Client: The target is Protein Implicated in DNA repair function with RecA and MutS, from Gammaproteobacteria.

Target sequence: MLQVRAETLAVHSAVSEACVQEMSSGILALAGADIAIAVSGYAGPEGGEDGTPAGTVWFAWNFRGQTETKRMCFAGDCETVVAKAVRYALAALSEKLAHWQ

Starting nanobody: QVQLVESGGGLVQAGGSLRLSCAASGSSGLIFSGGWYRQAPGKERELVAAINVFGITNYADSVKGRFTISRDNAKNTVYLQMNSLKPEDTAVYYCNFEIPRVRGDDVEDDDYWGKGTPVTVSS

Structure prediction before any mutation:
Amino acid sequence: MLQVRAETLAVHSAVSEACVQEMSSGILALAGADIAIAVSGYAGPEGGEDGTPAGTVWFAWNFRGQTETKRMCFAGDCETVVAKAVRYALAALSEKLAHWQ
Amino acid sequence: QVQLVESGGGLVQAGGSLRLSCAASGSSGLIFSGGWYRQAPGKERELVAAINVFGITNYADSVKGRFTISRDNAKNTVYLQMNSLKPEDTAVYYCNFEIPRVRGDDVEDDDYWGKGTPVTVSS
Repeated sequence: MLQVRAETLAVHSAVSEACVQEMSSGILALAGADIAIAVSGYAGPEGGEDGTPAGTVWFAWNFRGQTETKRMCFAGDCETVVAKAVRYALAALSEKLAHWQ
Repeated sequence: QVQLVESGGGLVQAGGSLRLSCAASGSSGLIFSGGWYRQAPGKERELVAAINVFGITNYADSVKGRFTISRDNAKNTVYLQMNSLKPEDTAVYYCNFEIPRVRGDDVEDDDYWGKGTPVTVSS
């Protein structure tokens, strides 16, 4: 359903700026929505095979085709990282919406 | 400056219904969790119902099957439909929003509470 090109996955991991950019764009087009969010990360205990630390989370916010991305590295166990990722996605969306005009 | 405004309380006969609303004034941010608590005279405040951003709900045993919590994310509003009301439901009802905020390289929830709306259920 999400349109992430095989070439993107071959060059970049699923936890990457490129991947979340394609995920957010794909959901926006599929759903016909104004805004889409994509989140991909390593909650732990292990990070990525490429050496990316556990706690690393990439975000993409797509606003009618304009994408903003962010990389965060949250401390804590798996449960904590997931909880913070959800909350960060919402908090950052709120700030972005306040400036949307 | 986020203020929560409750509405919909009042006096109702046993067996009746009320619908409470809680809306944030100003630029509040997106709600992770919204809920209703109540406090009867001489008792501690207790959770009545809560709903999170995923639509997952939690109810006190005493209200299950009678009360329904819902949210309207477009209006940043949380509702409590209270059916089959009993005199034991008489209390001041307080809404609570948990709103996540960016704090440097981290995120924390801020808690907001309404001033409360009285509900009286007469026999």

Consultant: The structures and binding effects here are model predictions, so experiments might show something different.

Client: Numbering sequentially, the first mutant has serine in place of Gly34 in CDR1 and valine in place of Pro100 in CDR3. Gly34 has no steady contact, while Pro100 rests on the target's Arg87 and Leu90. True or false: predicted binding weakens.

Consultant: False, it is predicted to tighten, and this becomes the working design. Val100 meets the target's Arg87 and Ala91, while Ser34 makes no steady contact. Binder Leu30 trades the target's Leu93 and Ser94 for Ala91, and binder Phe54 gains Leu90. The loops may sit better on this helix, though neither mutation can take sole credit.

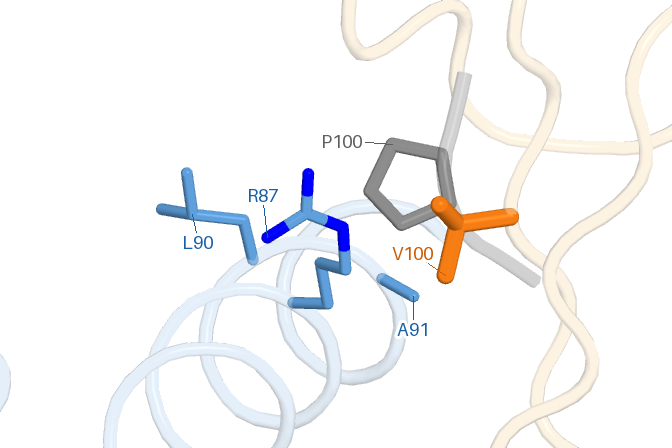
Valine in place of Pro100 beside Arg87, Leu90 and Ala91, with the old side chain gray, the new one orange and target residues blue. Here and below, any dashes link polar atoms that lie close in one sampled model; the discussion ignores those that don't recur across predictions.

Client: Take leucine in place of Val53 and asparagine in place of Phe54, in CDR2. Val53 grazes the target's Leu90, and Phe54 covers Val86 and Leu90. Better, worse or the same?

Consultant: Far worse, by prediction. Leu53 reaches the target's Leu90, but Asn54 holds no steady contact. A small polar side chain probably cannot replace a ring on this hydrophobic patch.

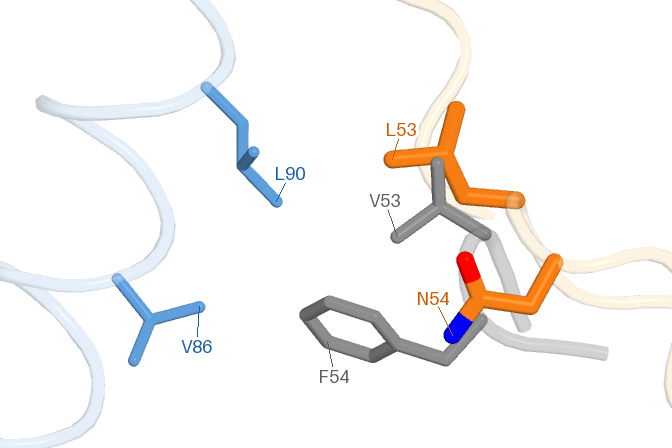
Leucine in place of Val53 and asparagine in place of Phe54, near the target's Val86 and Leu90.

Client: Does binding rise with glutamate in place of Phe32 and tyrosine in place of Phe54? Phe32, in CDR1, lies against the target's Val86 and Arg87, and Phe54 against Val86 and Leu90.

Consultant: No, predicted binding falls sharply, with no reliable placement for the nanobody. A charge and a hydroxyl may suit this nonpolar patch poorly, but their effects cannot be separated.

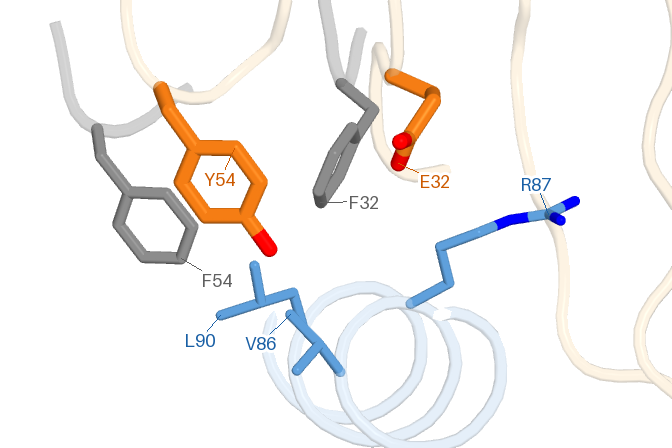
Glutamate in place of Phe32 and tyrosine in place of Phe54, with the target's Val86, Arg87 and Leu90.

Client: Consider proline in place of Leu30, in CDR1, and glycine in place of Asp105, in CDR3. Leu30 touches the target's Leu90 and Ala91, and Asp105 forms a salt bridge with Lys70. Does this undermine the working design?

Consultant: Yes, severely, and the prediction settles on no clear arrangement. Losing leucine's hydrophobic reach or the salt bridge could each explain it.

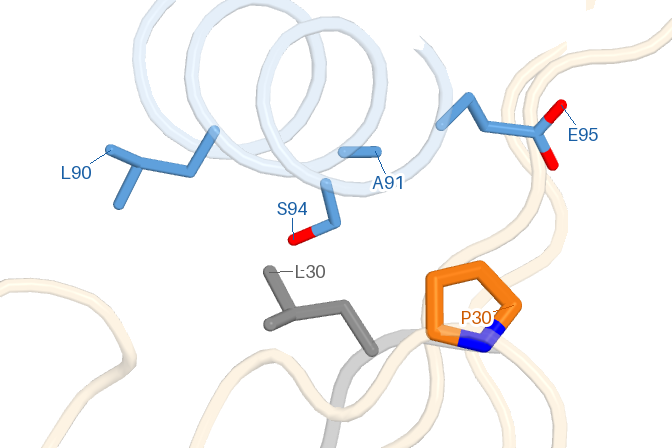
Proline in place of Leu30, near the target's Leu90, Ala91, Ser94 and Glu95.

Client: At those same contacts, take histidine in place of Leu30 and glutamate in place of Asp105. True or false: this mutant binds less tightly.

Consultant: True, it is predicted to bind far less tightly, with its position uncertain. Glutamate keeps the negative charge, so suspicion leans toward losing Leu30, although the longer acid could also matter.

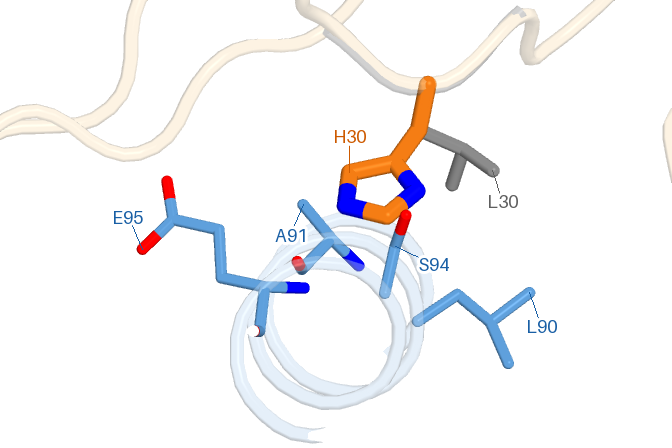
Histidine in place of Leu30, overlaid on the earlier pose, near the target's Leu90 and Ala91.

Client: How does aspartate in place of Leu30 compare, together with glycine in place of Phe54? Both old residues touch the target's Leu90.

Consultant: Far worse in the prediction, again without a trustworthy pose. Stripping two hydrophobic side chains from one patch probably leaves little to hold it.

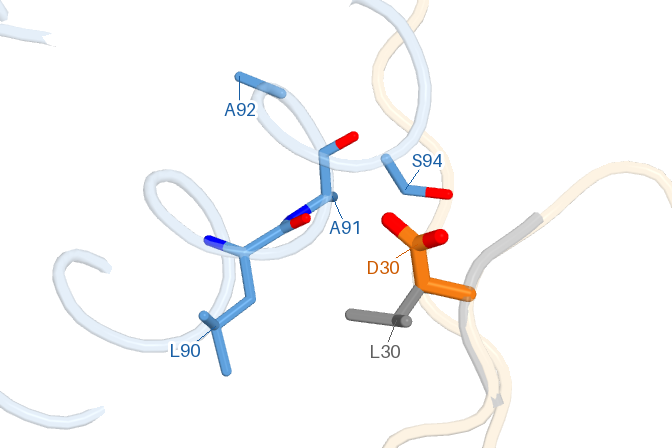
Aspartate in place of Leu30, overlaid on the earlier pose, near the target's Leu90 and Ala91.

Client: Determine whether binding rises with proline in place of Val102, a CDR3 residue touching the target's Tyr88, Ala91, Ala92 and Glu95.

Consultant: Yes, predicted binding rises, and the working design takes Pro102. It touches the same four residues, while binder Leu30 gains the target's Ser94 and binder Asp106 pairs with Lys84. Proline restricts the backbone, so it may hold the loop in a shape that fits.

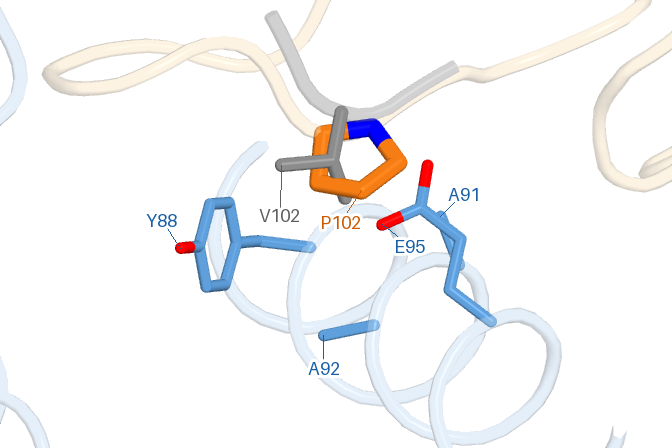
Proline in place of Val102, with the target's Tyr88, Ala91, Ala92 and Glu95.

Client: Does leucine in place of Val107 undermine that? This CDR3 valine sits against the target's Lys84, Arg87 and Tyr88.

Consultant: No, it keeps pace in the prediction, and Val107 stays. Leucine has the same partners, though binder Pro102 loses the target's Glu95 and Asp106 loses its salt bridge. The site seems to accept either aliphatic side chain.

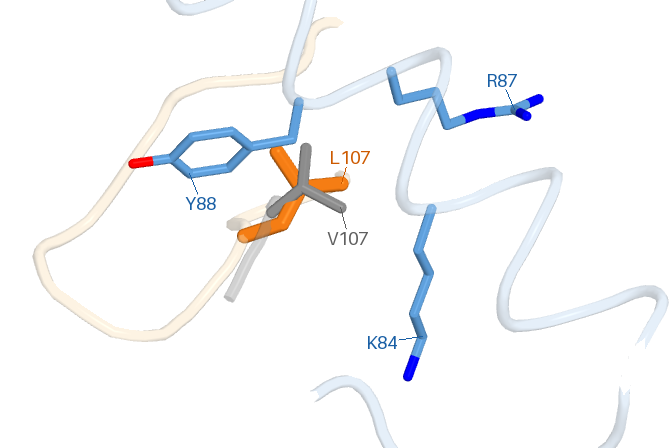
Leucine in place of Val107, with the target's Lys84, Arg87 and Tyr88.

Client: Take tryptophan in place of Phe54, which covers the target's Val86 and Leu90, and tyrosine in place of Glu98, a CDR3 residue salt-bridged to Arg87. True or false: binding weakens.

Consultant: True, predicted binding weakens greatly. Trp54 keeps both contacts, while Tyr98 offers the target's Arg87 a hydrogen bond without the charge. Either that weaker pairing or tryptophan's bulk may be responsible.

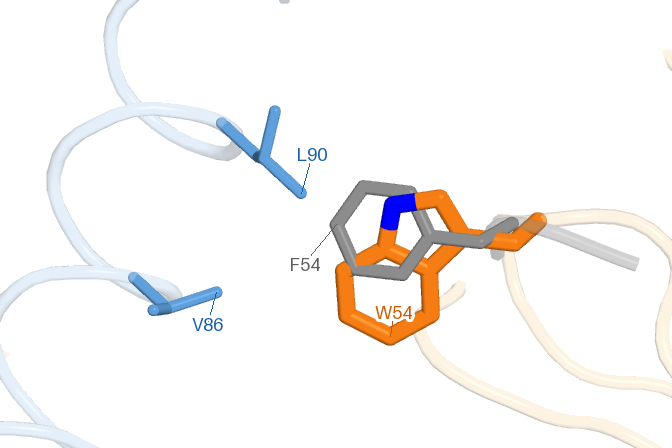
Tryptophan in place of Phe54, with the target's Val86 and Leu90.

Client: Is glycine in place of Val100, with valine in place of Pro102, better, worse or the same? Val100 touches the target's Arg87 and Ala91, and Pro102 spans Tyr88, Ala91, Ala92 and Glu95.

Consultant: Much worse, as modelled. Gly100 only brushes the target's Ala91, Val102 misses Glu95, and binder Phe32 loses Val86. Both mutations probably loosen the loop, and glycine also removes a packing side chain.

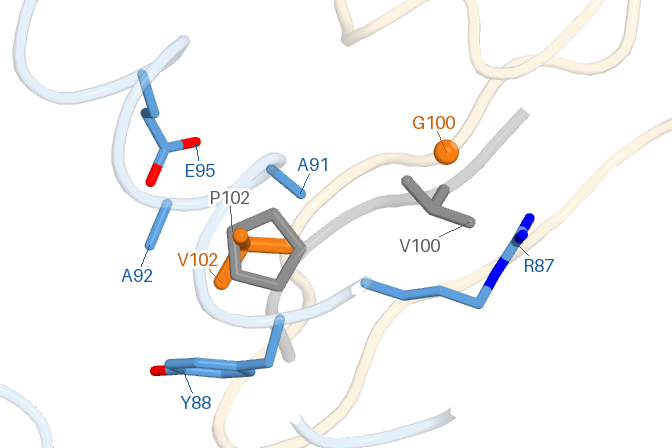
Glycine in place of Val100 and valine in place of Pro102, near the target's Arg87, Tyr88, Ala91 and Glu95.

Client: Does binding rise with aspartate in place of Asn58, a CDR2 residue with no steady target contact?

Consultant: No, predicted binding stays flat, so Asn58 remains. Asp58 makes no steady contact either, and its charge is probably too distant to matter.

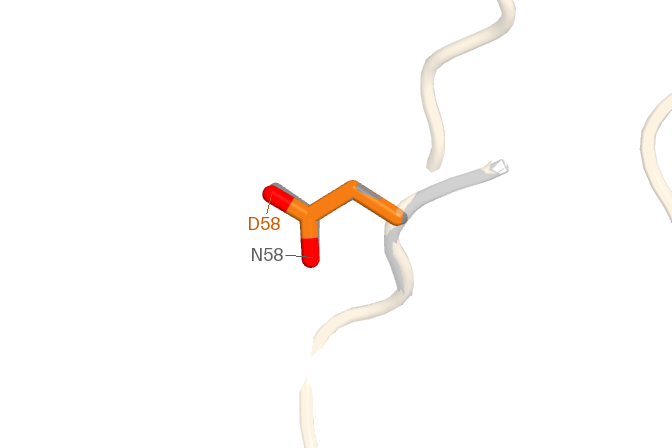
Aspartate in place of Asn58, with the old binder overlaid on the new pose and no target residue close enough to draw.

Client: Do serine in place of Leu30 and leucine in place of Pro102 undermine the working design? Leu30 touches the target's Leu90, Ala91 and Ser94, and Pro102 the stretch from Tyr88 to Glu95.

Consultant: Yes, the predicted loss is large. Ser30 keeps only the target's Ala91, Leu102 misses Glu95, and binder Phe54 and Val107 also shed contacts. Less hydrophobic cover and a freer loop may both contribute.

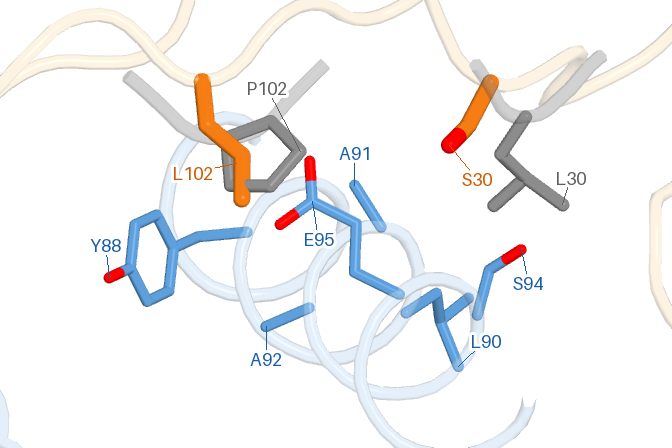
Serine in place of Leu30 and leucine in place of Pro102, near the target's Tyr88, Leu90, Ala91 and Glu95.

Client: Take glutamate in place of Leu30, on that same patch, and tryptophan in place of Asp109, a CDR3 residue salt-bridged to the target's Arg87. True or false: binding weakens.

Consultant: True, the predicted drop is steep, and no dependable pose emerges. Every mutant lacking Leu30 fares badly, which suggests leucine matters, though each carries a second mutation.

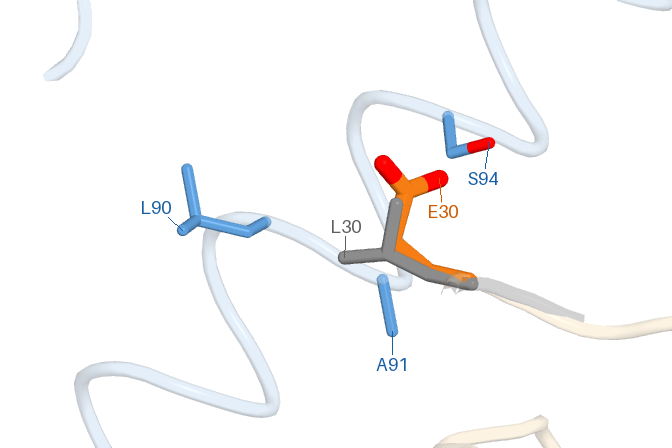
Glutamate in place of Leu30, overlaid on the earlier pose, near the target's Leu90, Ala91 and Ser94.

Client: How do glutamate in place of Gly104 and leucine in place of Val107 compare? In CDR3, Gly104 skims the target's Lys70, Met72 and Tyr88, while Val107 meets Lys84, Arg87 and Tyr88.

Consultant: Better, by prediction, and both enter the working design. Glu104 forms a salt bridge and a backbone hydrogen bond with Lys70, on a target strand. Binder Arg103 gains a backbone hydrogen bond to the target's Tyr88, while Leu107 keeps valine's partners and Asp106 loses its salt bridge. Since Leu107 alone makes little difference, Glu104 probably drives the gain.

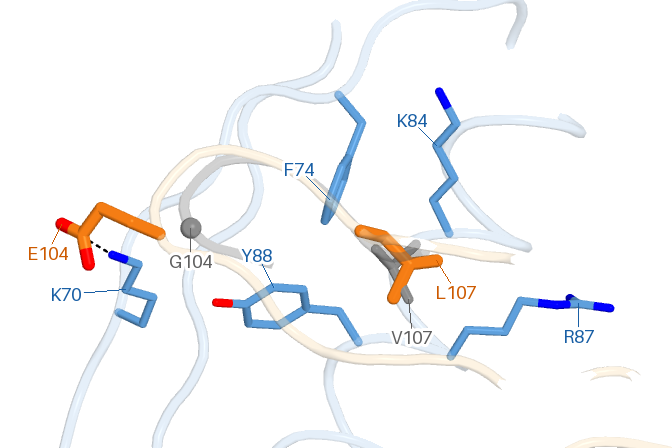
Glutamate in place of Gly104 and leucine in place of Val107, with the target's Lys70, Lys84, Arg87 and Tyr88.

Client: Determine whether binding rises with isoleucine in place of Arg101 and arginine in place of Asp109. Arg101, in CDR3, just grazes the target's Ala91, and Asp109 pairs with Arg87.

Consultant: No, it is predicted to stay level, and neither is kept. Ile101 hardly reaches the target's Glu95, and Arg109 puts a like charge near Arg87. The contacts do not explain this tolerance, but Asp109's salt bridge appears dispensable here.

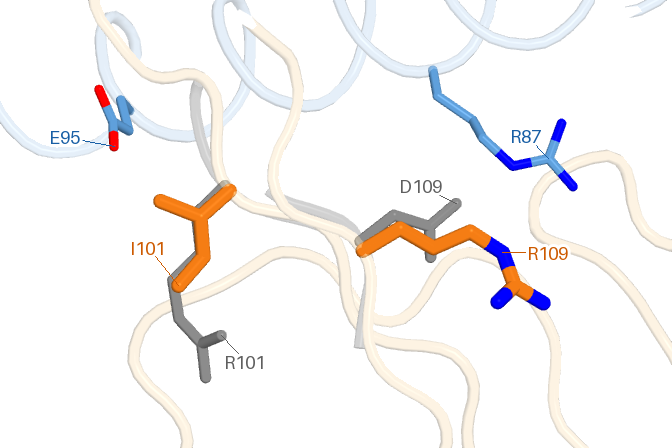
Isoleucine in place of Arg101 and arginine in place of Asp109, with the target's Arg87 and Glu95.

Client: Does tryptophan in place of Phe32, which rests on the target's Val86 and Arg87, undermine the working design?

Consultant: No, predicted binding holds about steady, and Phe32 stays. Trp32 adds the target's Leu90, but binder Phe54 loses Val86, so the larger ring may simply trade one contact for another.

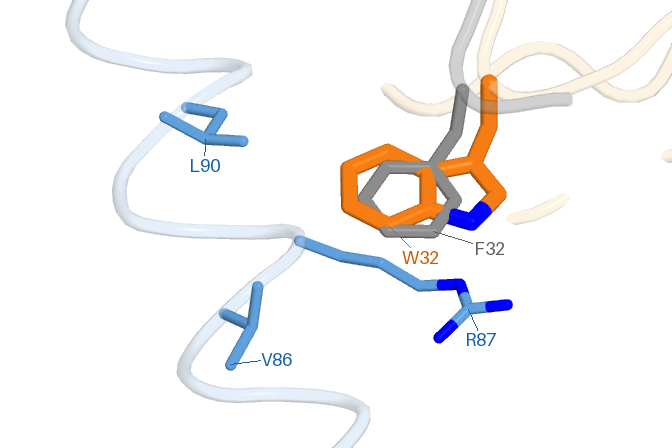
Tryptophan in place of Phe32, with the target's Val86, Arg87 and Leu90.

Client: Take valine in place of Pro102, on the target's helix, and glycine in place of Glu104, which bonds to its Lys70. True or false: binding weakens.

Consultant: True, predicted binding weakens. Val102 misses the target's Glu95, Gly104 only skims Tyr88, and binder Arg103 loses its hydrogen bond. Binder Asp105 pairs with the target's Lys70 instead, apparently without making up for the two reversals.

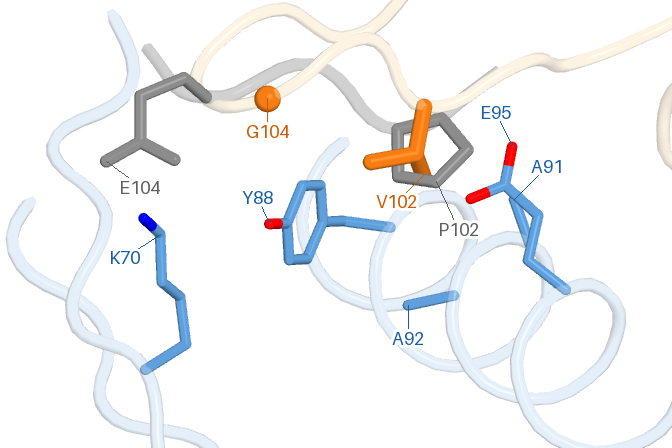
Valine in place of Pro102 and glycine in place of Glu104, near the target's Lys70, Tyr88 and Glu95.

Client: Which design is best overall?

Consultant: The working design with Ser34, Val100, Pro102, Glu104 and Leu107. It is predicted to bind far better than the start, with moderate confidence in its interface.

Final sequence: QVQLVESGGGLVQAGGSLRLSCAASGSSGLIFSSGWYRQAPGKERELVAAINVFGITNYADSVKGRFTISRDNAKNTVYLQMNSLKPEDTAVYYCNFEIVRPREDDLEDDDYWGKGTPVTVSS

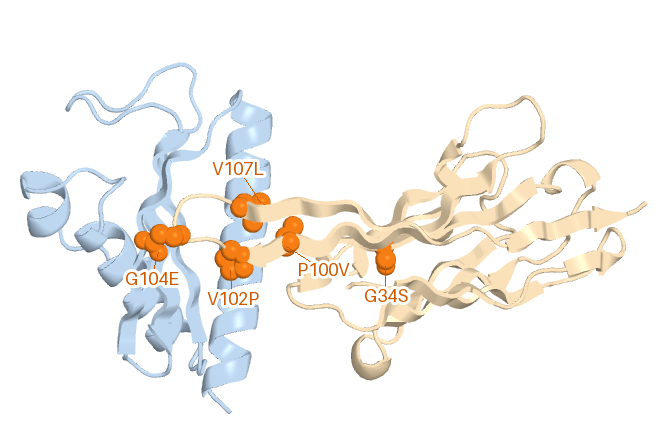
The whole final complex, with the target pale blue, the binder pale orange and the changed side chains as orange spheres.

Client: What does this target want from a binder?

Consultant: The predictions favor hydrophobic cover along the target's helix from Lys84 to Glu95. That means leucine at binder position 30, phenylalanine or tryptophan at 32, phenylalanine at 54, valine at 100, proline at 102, and valine or leucine at 107. They also favor glutamate at 104, facing the target's Lys70, and keeping Glu98 beside its Arg87, while binder positions 58, 101 and 109 look more forgiving.

They disfavor polar or charged replacements at 30, 32 and 54, glycine at 54 or 100, and giving up Pro102. Most of those warnings come from paired mutations, so the overall pattern is firmer than any single assignment of blame.